The target is the HIT domain-containing protein from Paenalcaligenes.

Target sequence: MFELHPALQADTFFLGQLELCDVLLNNNSSYLWVILVPRRAEIREIYELSLTDQQQLMMECSHVSEKLARYSTANKMNLAAFGNQVPQLHLHIIARHHVDPAWPQPAWLNLATQPYERQKAQALLQDLRQLLGV

Starting binder sequence: LSKEEKKEIKKEGREFFKNKRKDLRETRKQIKEKHKGGGSALEVALDNIDNIFNAAIKSKMAELSKYLDPGEILDAYQ

A model of the two together, with the target as the first chain:
């Protein structure tokens, strides 16, 4: 039975669901940072997914990445999977701007986490749900 | 830290702030072009990039505070 890891629930806002993935907004206003979680039980690594699910995962990552890039006018998009602390497979899709705090370094090494203000989070969530079709 | 080391740190900080301000201006211009219709969508997108910039400034000031006092940091910022 698939359940979203508690740490992912605690650290994010739920945007909605694509065919395969739950879509989450990372609660760090320092970056426009979305997380995709395939709804498959006991999956830790991409290679543990069926071939069909691996293909679907990449398609959903590409879809979200393109939408975010165009919306935010990102200089680059980063796609990463790292799970040393939270082993449930989840893919980070991060819009990178020259202005962002860690540019050009990896965003996940940045210590300056800044939660969204409540009203700003709600406005952004509304735009992102419409943008991503969730 | 020596006087020379502090001077170099302050110079690096000043250049960082200058470059971030330039990058913000360029990004805001692109966002305005993307959202020519204006309205709340433009306001949300600009607010988002402004928050990202502010986080970068705050992060850099926290880094500089390990070596410089507040007056020196403020001078580097402006």
């Amino acid at each position: 039975m698939f359940e979203l890891h508690p740490a992912l629930q605690a650290d994010t806002f739920f945007l909605g669901q694509l065919e395969l993935c739950d879509v989450l907004l990372n609660n760090n206003s320092s970056y426009l940072w979305v997380i995709l979680v395939p709804r498959r039980a006991e999956i830790r690594e991409i290679y543990e997914l069926s071939l069909t699910d691996q293909q679907q995962l990449m398609m959903e990552c590409s879809h979200v990445s393109e939408k975010l890039a165009r919306y935010s006018t990102a200089n680059k998009m980063n796609l990463a999977a790292f799970g040393n602390q939270v082993p449930q497979l989840h893919l980070h899709i991060i819009a990178r701007h020259h202005v962002d705090p860690a540019w050009p370094q990896p965003a996940w090494l940045n210590l300056a986490t800044q939660p969204y203000e409540r009203q700003k989070a709600q406005a952004l969530l509304q735009d992102l749900r419409q943008l991503l079709g969730v | 830290l020596s006087k020379e080391e502090k001077k170099e740190i302050k110079k690096e900080g000043r250049e960082f702030f200058k470059n971030k301000r330039k990058d913000l201006r360029e990004t805001r211009k692109q966002i305005k072009e993307k959202h020519k219709g204006g309205g709340s969508a433009l306001e949300v997108a600009l607010d988002n990039i402004d928050n990202i910039f502010n986080a970068a400034i705050k992060s850099k000031m926290a880094e500089l505070s390990k070596y410089l006092d507040p007056g020196e940091i403020l001078d580097a910022y402006q």

All structures and binding effects described here are computed, and none has been measured.

## Trial 1

The mutation I31->A shortens a side chain in the binder's first helix that rests against target T73. For this variant, predicted association is strongly disfavored relative to the parent, the starting design. No reliable bound arrangement emerges, suggesting that alanine offers too little nonpolar surface here.

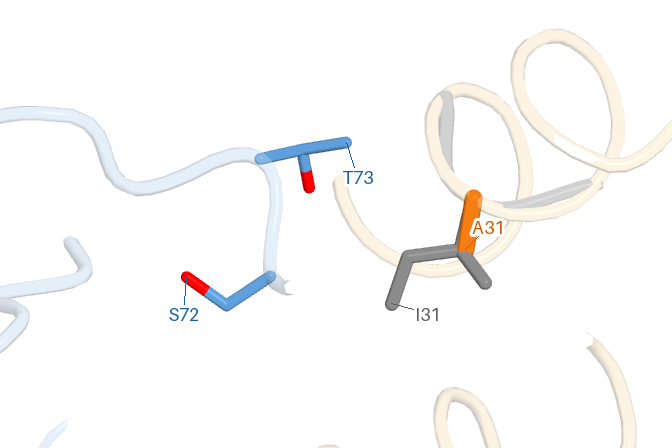
I31->A superimposed on the parent's pose near target S72 and T73, with the old side chain gray, the new one orange and target residues blue. Each close-up shows one of several predicted models, with close polar atoms joined by dashes; some don't hold up in repeat predictions, and the text doesn't count them.

## Trial 2

H35->F replaces a binder loop residue that lies against target Y71. From what the model says, it likely diminishes binding. F35 makes no consistent contact, and binder K34 trades target T73 for a hydrogen bond to the R70 backbone. An aromatic ring alone apparently cannot replace histidine.

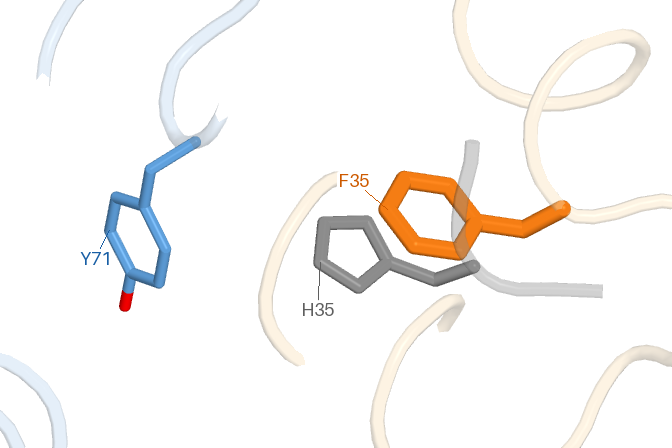
H35->F beside target Y71.

## Trial 3

K20->S, D47->Y and N51->W are combined. Binder K20 touches target V99 and hydrogen-bonds to the H98 and D100 backbones, while binder D47 and N51 engage target K120 by a salt bridge and a hydrogen bond, respectively. According to the prediction, the variant is much worse at holding the target. Its placement is uncertain, plausibly because polar links are removed from both helices at once.

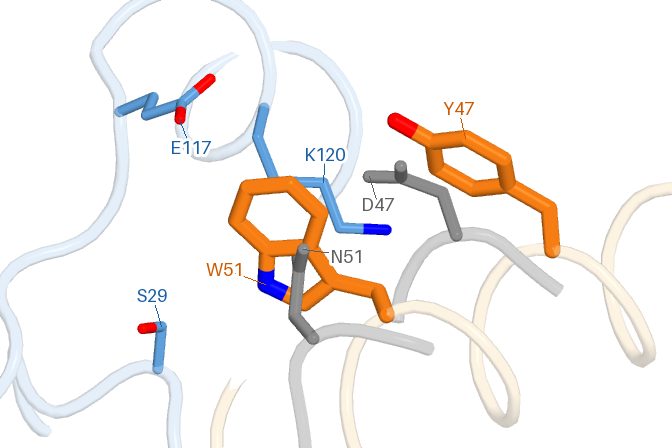
N51->W and D47->Y near target S29, E117 and K120.

## Trial 4

K20->S is tested alone, replacing the lysine that reaches target H98, V99 and D100. The expectation is that it weakens binding. Serine only grazes V99 and is probably too short to reach the backbone carbonyls. The decline is smaller than in trial 3, so the other mutations there likely added to it.

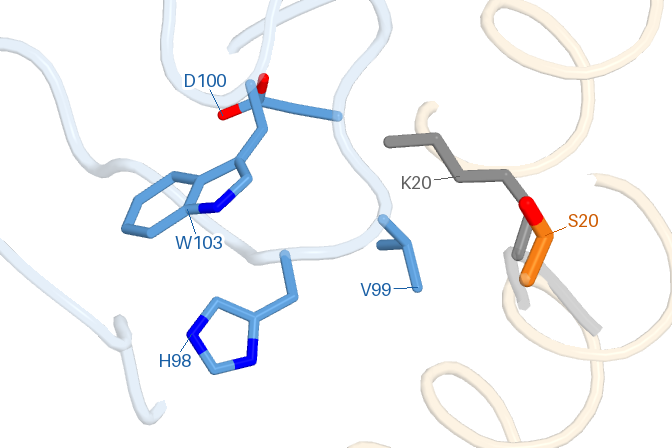
K20->S near target H98, V99, D100 and W103.

## Trial 5

N51->S and A55->G shrink two residues of the second helix, which respectively hydrogen-bond to target K120 and touch target S30. Predicted affinity improves over the parent, and both are carried forward. The S51 backbone hydrogen-bonds to target Q114, and G55 skims S30, P101 and Q114. Binder K34 gains target R70, and binder F53 gains V99. Smaller residues may let the helix settle better, though neither is tested alone.

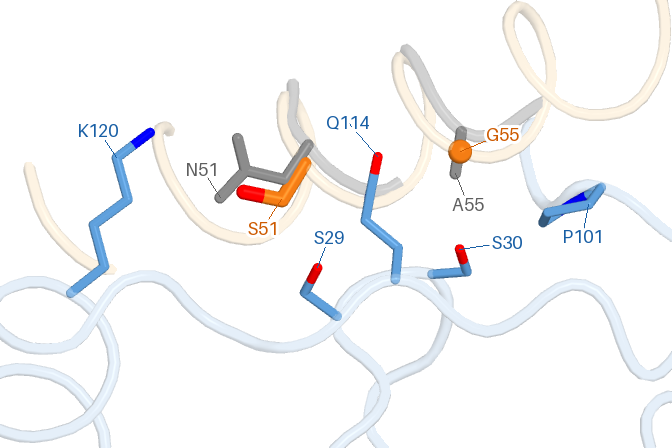
N51->S and A55->G near target S29, S30, P101, Q114 and K120.

## Trial 6

Q30->D changes a residue touching target T73, and S51->T changes the one bonded to target Q114. For the binder carrying both, computed association is on par with the parent, which is retained. D30 still meets T73, and T51 touches target S29 and hydrogen-bonds to K120, while binder F53 leaves V99. Gains and losses may cancel.

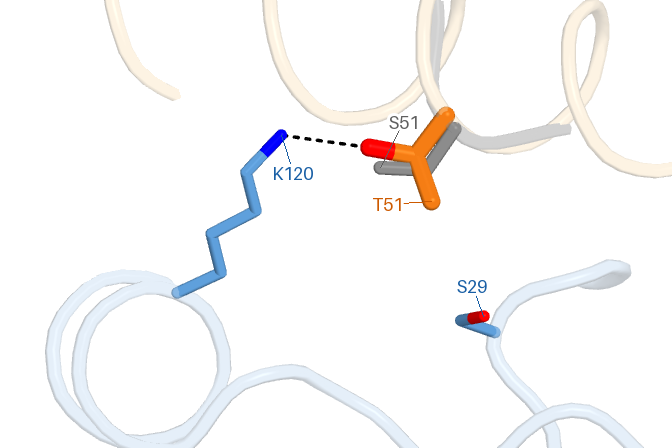
S51->T between target S29 and K120.

## Trial 7

N48->L replaces a second-helix residue only loosely associated with target L32, Y116 and L124. The model indicates that it likely enhances binding, and this variant becomes the parent. Leucine nestles against target L32 and Y71, and binder S51 gains a hydrogen bond to the S29 backbone, although binder I49 loses V99. A nonpolar side chain probably suits this hydrophobic patch better than an amide, which is costly to strip of water.

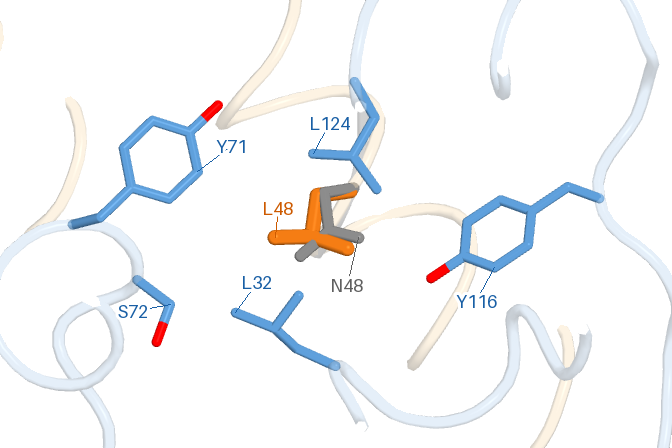
N48->L among target L32, Y71, S72, Y116 and L124.

## Trial 8

I52->A trims a residue seated among target S30, Y31, V99 and D100. According to the prediction, the binder becomes worse at holding the target. Alanine keeps only D100, and binder S51 loses its hydrogen bond to target S29. Isoleucine's bulk is probably needed to span these two target loops.

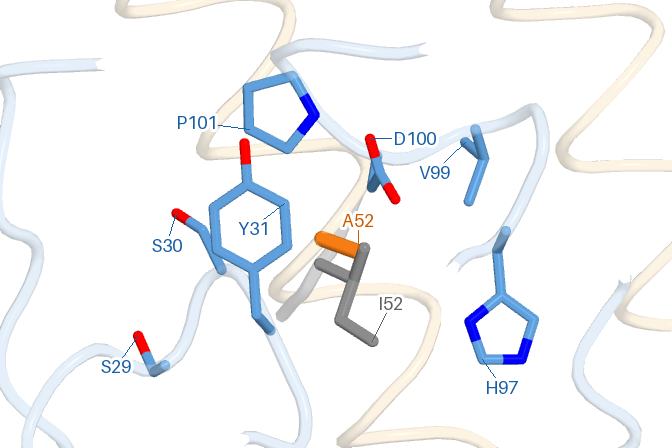
I52->A near target S30, Y31, V99 and D100.

## Trial 9

D23->H, H35->I and A56->F are combined. In the parent, D23 touches target H98 and V99, H35 both touches Y71 and hydrogen-bonds to its backbone, and A56 meets P101. The set is expected to weaken binding greatly. H23 keeps only H98, F56 stays on P101, and I35 has no lasting partner. Binder K34 also loses target R70 and T73. Removing H35 probably contributes, as in trial 2, but the other mutations may too.

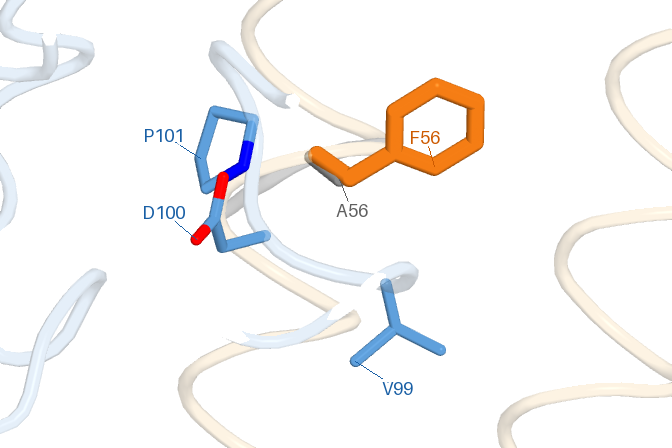
A56->F near target V99, D100 and P101.

## Trial 10

D23->W enlarges the first-helix residue facing target H98 and V99. Predicted affinity declines from the parent. Tryptophan keeps both neighbors, but binder H35 loses its hydrogen bond to target Y71, and binder K34 exchanges its packing against R70 and T73 for a bond to the R70 backbone. The large ring may displace the helix, disturbing its far end.

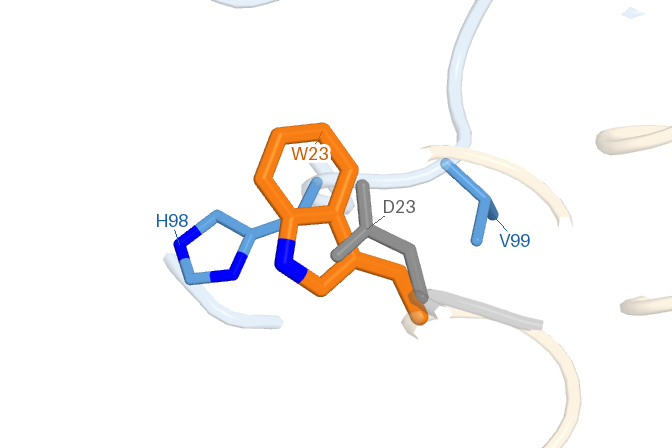
D23->W beside target H98 and V99.

## Trial 11

K34->E, H35->N and S51->T alter residues that respectively contact target R70 and T73, hold Y71, and hydrogen-bond to S29 and Q114. Modelled association is strongly disfavored relative to the parent. E34 scarcely reaches T73 and N35 has no stable contact. T51 meets S29 and K120, and binder D47 forms a salt bridge with K120. Since T51 was tolerated in trial 6, the changes at 34 and 35 are the likelier cause.

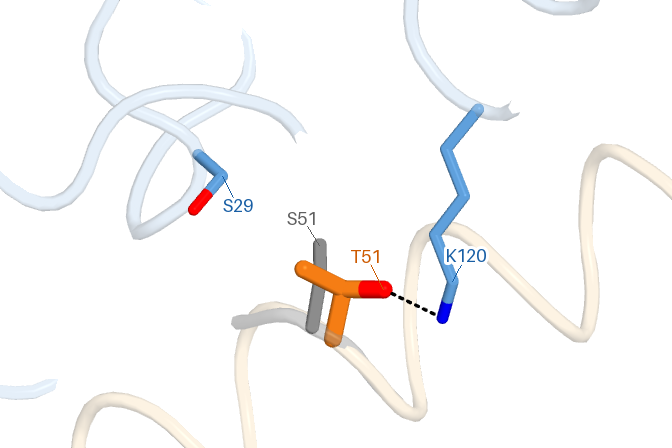
S51->T with target S29 and K120.

## Trial 12

I31->V and K34->I change two residues lying against target T73, with K34 also touching R70, while F53->Y changes one against V99. From what the model says, the set likely has no effect on binding, and the parent stays. All three keep T73 or V99, position 34 loses R70, and binder A45 gains target Y71. Valine may preserve the branched surface that alanine lacked at 31, and the charge at 34 seems dispensable in this combination.

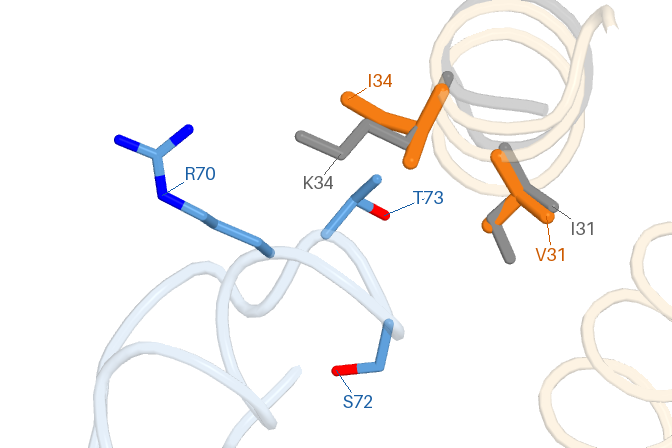
K34->I and I31->V near target R70, S72 and T73.

## Trial 13

D23->A removes the carboxylate next to target H98 and V99. According to the prediction, the binder is no better or worse at holding the target, and the parent is unchanged. Alanine keeps both contacts, suggesting that the part of the side chain nearest the backbone is sufficient.

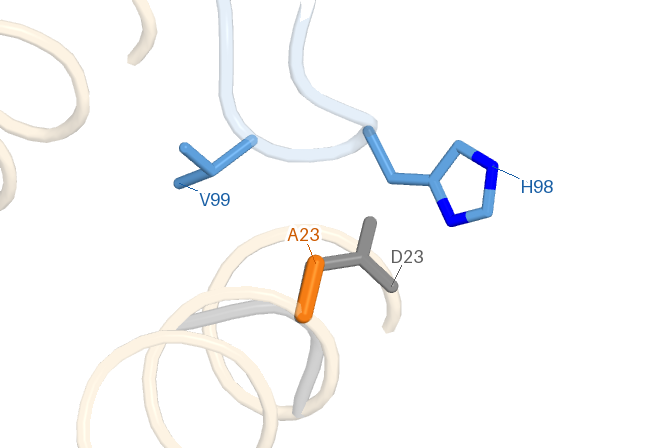
D23->A beside target H98 and V99.

## Trial 14

D23->A is joined by Q30->R and A41->T. Binder D23 touches target H98 and V99, Q30 touches T73, and A41 sits at the fringe of Y71 and D127. The combination is expected to strengthen binding, and all three are carried forward. R30 adds a hydrogen bond to the T73 backbone, while A23 and T41 resemble their predecessors in contacts. Binder A45 gains target Y71, and binder S51 loses its bond to Q114. D23->A was neutral alone, so the arginine bond is a plausible explanation, though it is not separated from A41->T.

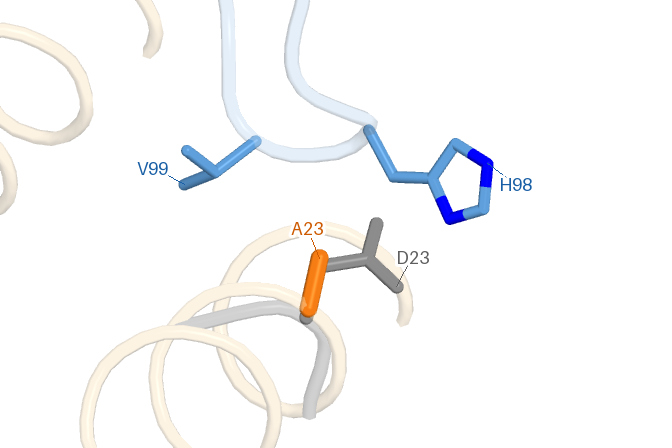
D23->A, from the triple variant, with target H98 and V99.

## Trial 15

V44->R replaces a residue set against target A123, L124 and D127, and G55->F replaces one skimming S30, P101 and Q114. Predicted affinity falls far below that of the parent. R44 forms a salt bridge with D127 but leaves A123 and L124. F55 presses against S30, P101, A112 and Q114, while binder R30 loses its hydrogen bond to target T73. Despite the new contacts, either large side chain may push the binder out of position.

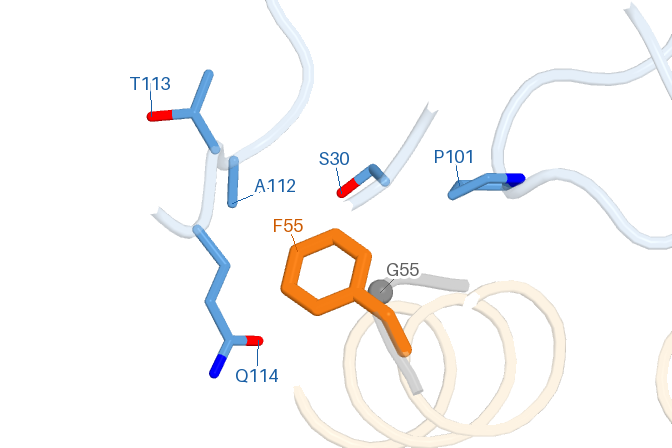
G55->F near target S30, P101, A112 and Q114.

## Trial 16

T27->N changes a first-helix residue marginally contacting target T73, H97 and V99, and L48->W changes the leucine on L32. For this pair, computed association is strongly disfavored relative to the parent. N27 hydrogen-bonds to target N75 and the V99 backbone, and W48 reaches L32, S72 and H97. However, binder I31 loses target S72, and K34 loses R70 and T73. Tryptophan may overfill the site and lift the first helix, although N27 could share responsibility.

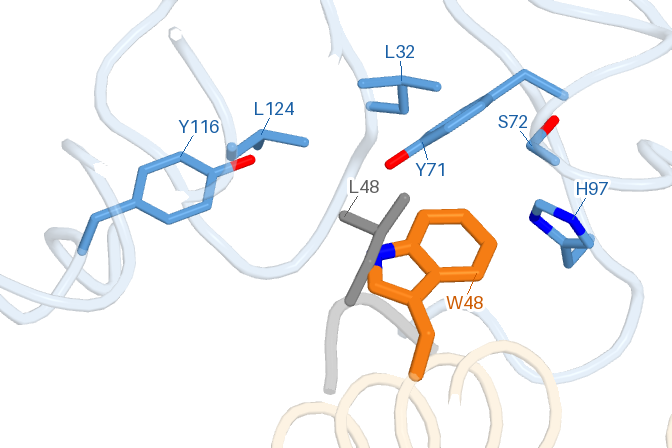
L48->W among target L32, Y71, S72, H97, Y116 and L124.

## Trial 17

R30->P, A56->E and K58->P replace residues that respectively hydrogen-bond to target T73, touch P101 and brush Q114. The model indicates that they likely diminish binding severely. No dependable complex is obtained. Proline lacks the amide hydrogen needed within a helix, so both binder helices may be distorted, and glutamate may suit the nonpolar P101 poorly.

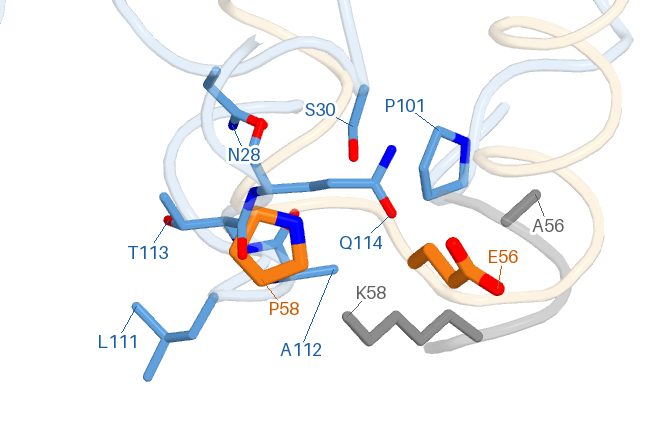
A56->E and K58->P superimposed on the parent's pose near target S30, P101, A112 and Q114.

## Trial 18

F53->H changes the second-helix ring lying against target V99. According to the prediction, the binder holds the target about as well as the parent, which is kept. Histidine maintains the contact, as tyrosine did in trial 12, so the identity of the ring seems to matter little.

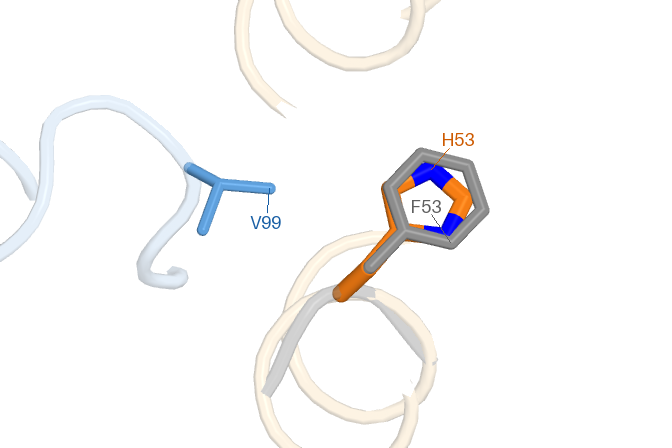
F53->H beside target V99.

## Trial 19

R30->E reverses the charge of the residue bonded to the target T73 backbone, and V44->P replaces the valine on A123, L124 and D127. The pair is expected to weaken binding greatly. E30 touches T73 without the hydrogen bond, P44 only grazes Y71 and D127, and binder H35 loses its bond to target Y71. An acid at 30 was tolerated in trial 6, which points toward the proline, though losing arginine may also matter.

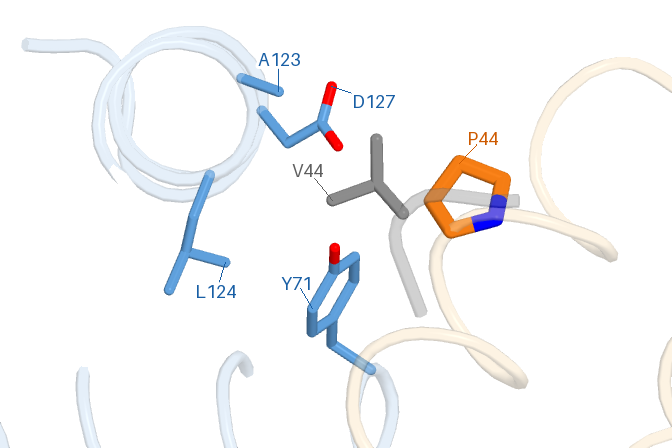
V44->P near target Y71, A123, L124 and D127.

## Final design

The best design is the variant from trial 14, carrying D23->A, Q30->R, A41->T, N48->L, N51->S and A55->G. It is predicted to bind far better than the starting design, with a confidently modelled interface.

Final binder sequence: LSKEEKKEIKKEGREFFKNKRKALRETRKRIKEKHKGGGSTLEVALDLIDSIFNGAIKSKMAELSKYLDPGEILDAYQ

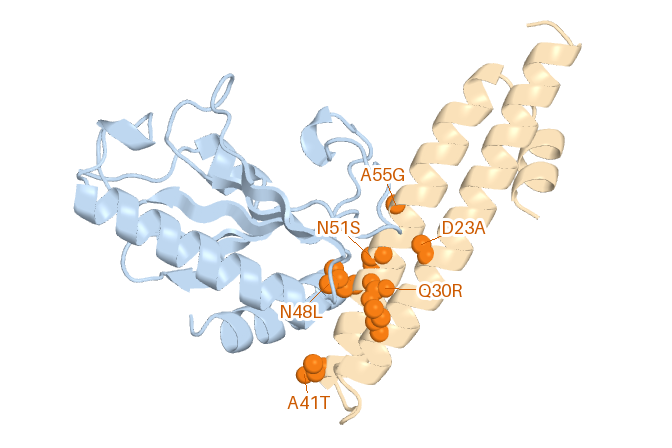
The final complex, with the target pale blue, the binder pale orange and side chains that differ from the start as orange spheres.

The predictions favor a binder with medium-sized nonpolar side chains on its second helix: V44 against target A123, L124 and D127, L48 against L32, and I52 among S30, Y31, V99 and D100. On the first helix, a branched residue at 31 is favored beside target S72 and T73. Around these, hydrogen-bond donors address the target backbone, with binder K20 reaching H98 and D100, R30 reaching T73, and H35 reaching Y71. The small residues at 51 and 55 are favored as a pair, while 53 accepts several rings and 23 accepts aspartate or alanine.

The predictions disfavor shortening binder K20, reducing I31 or I52 to alanine, replacing H35, and placing tryptophan at 23. Bulky residues at 44, 48 or 55 and prolines in the helices also appear best avoided, although these were tested only in combinations. Added contacts bring no predicted benefit in the variants where the first helix loses part of its hold on target R70 to T73.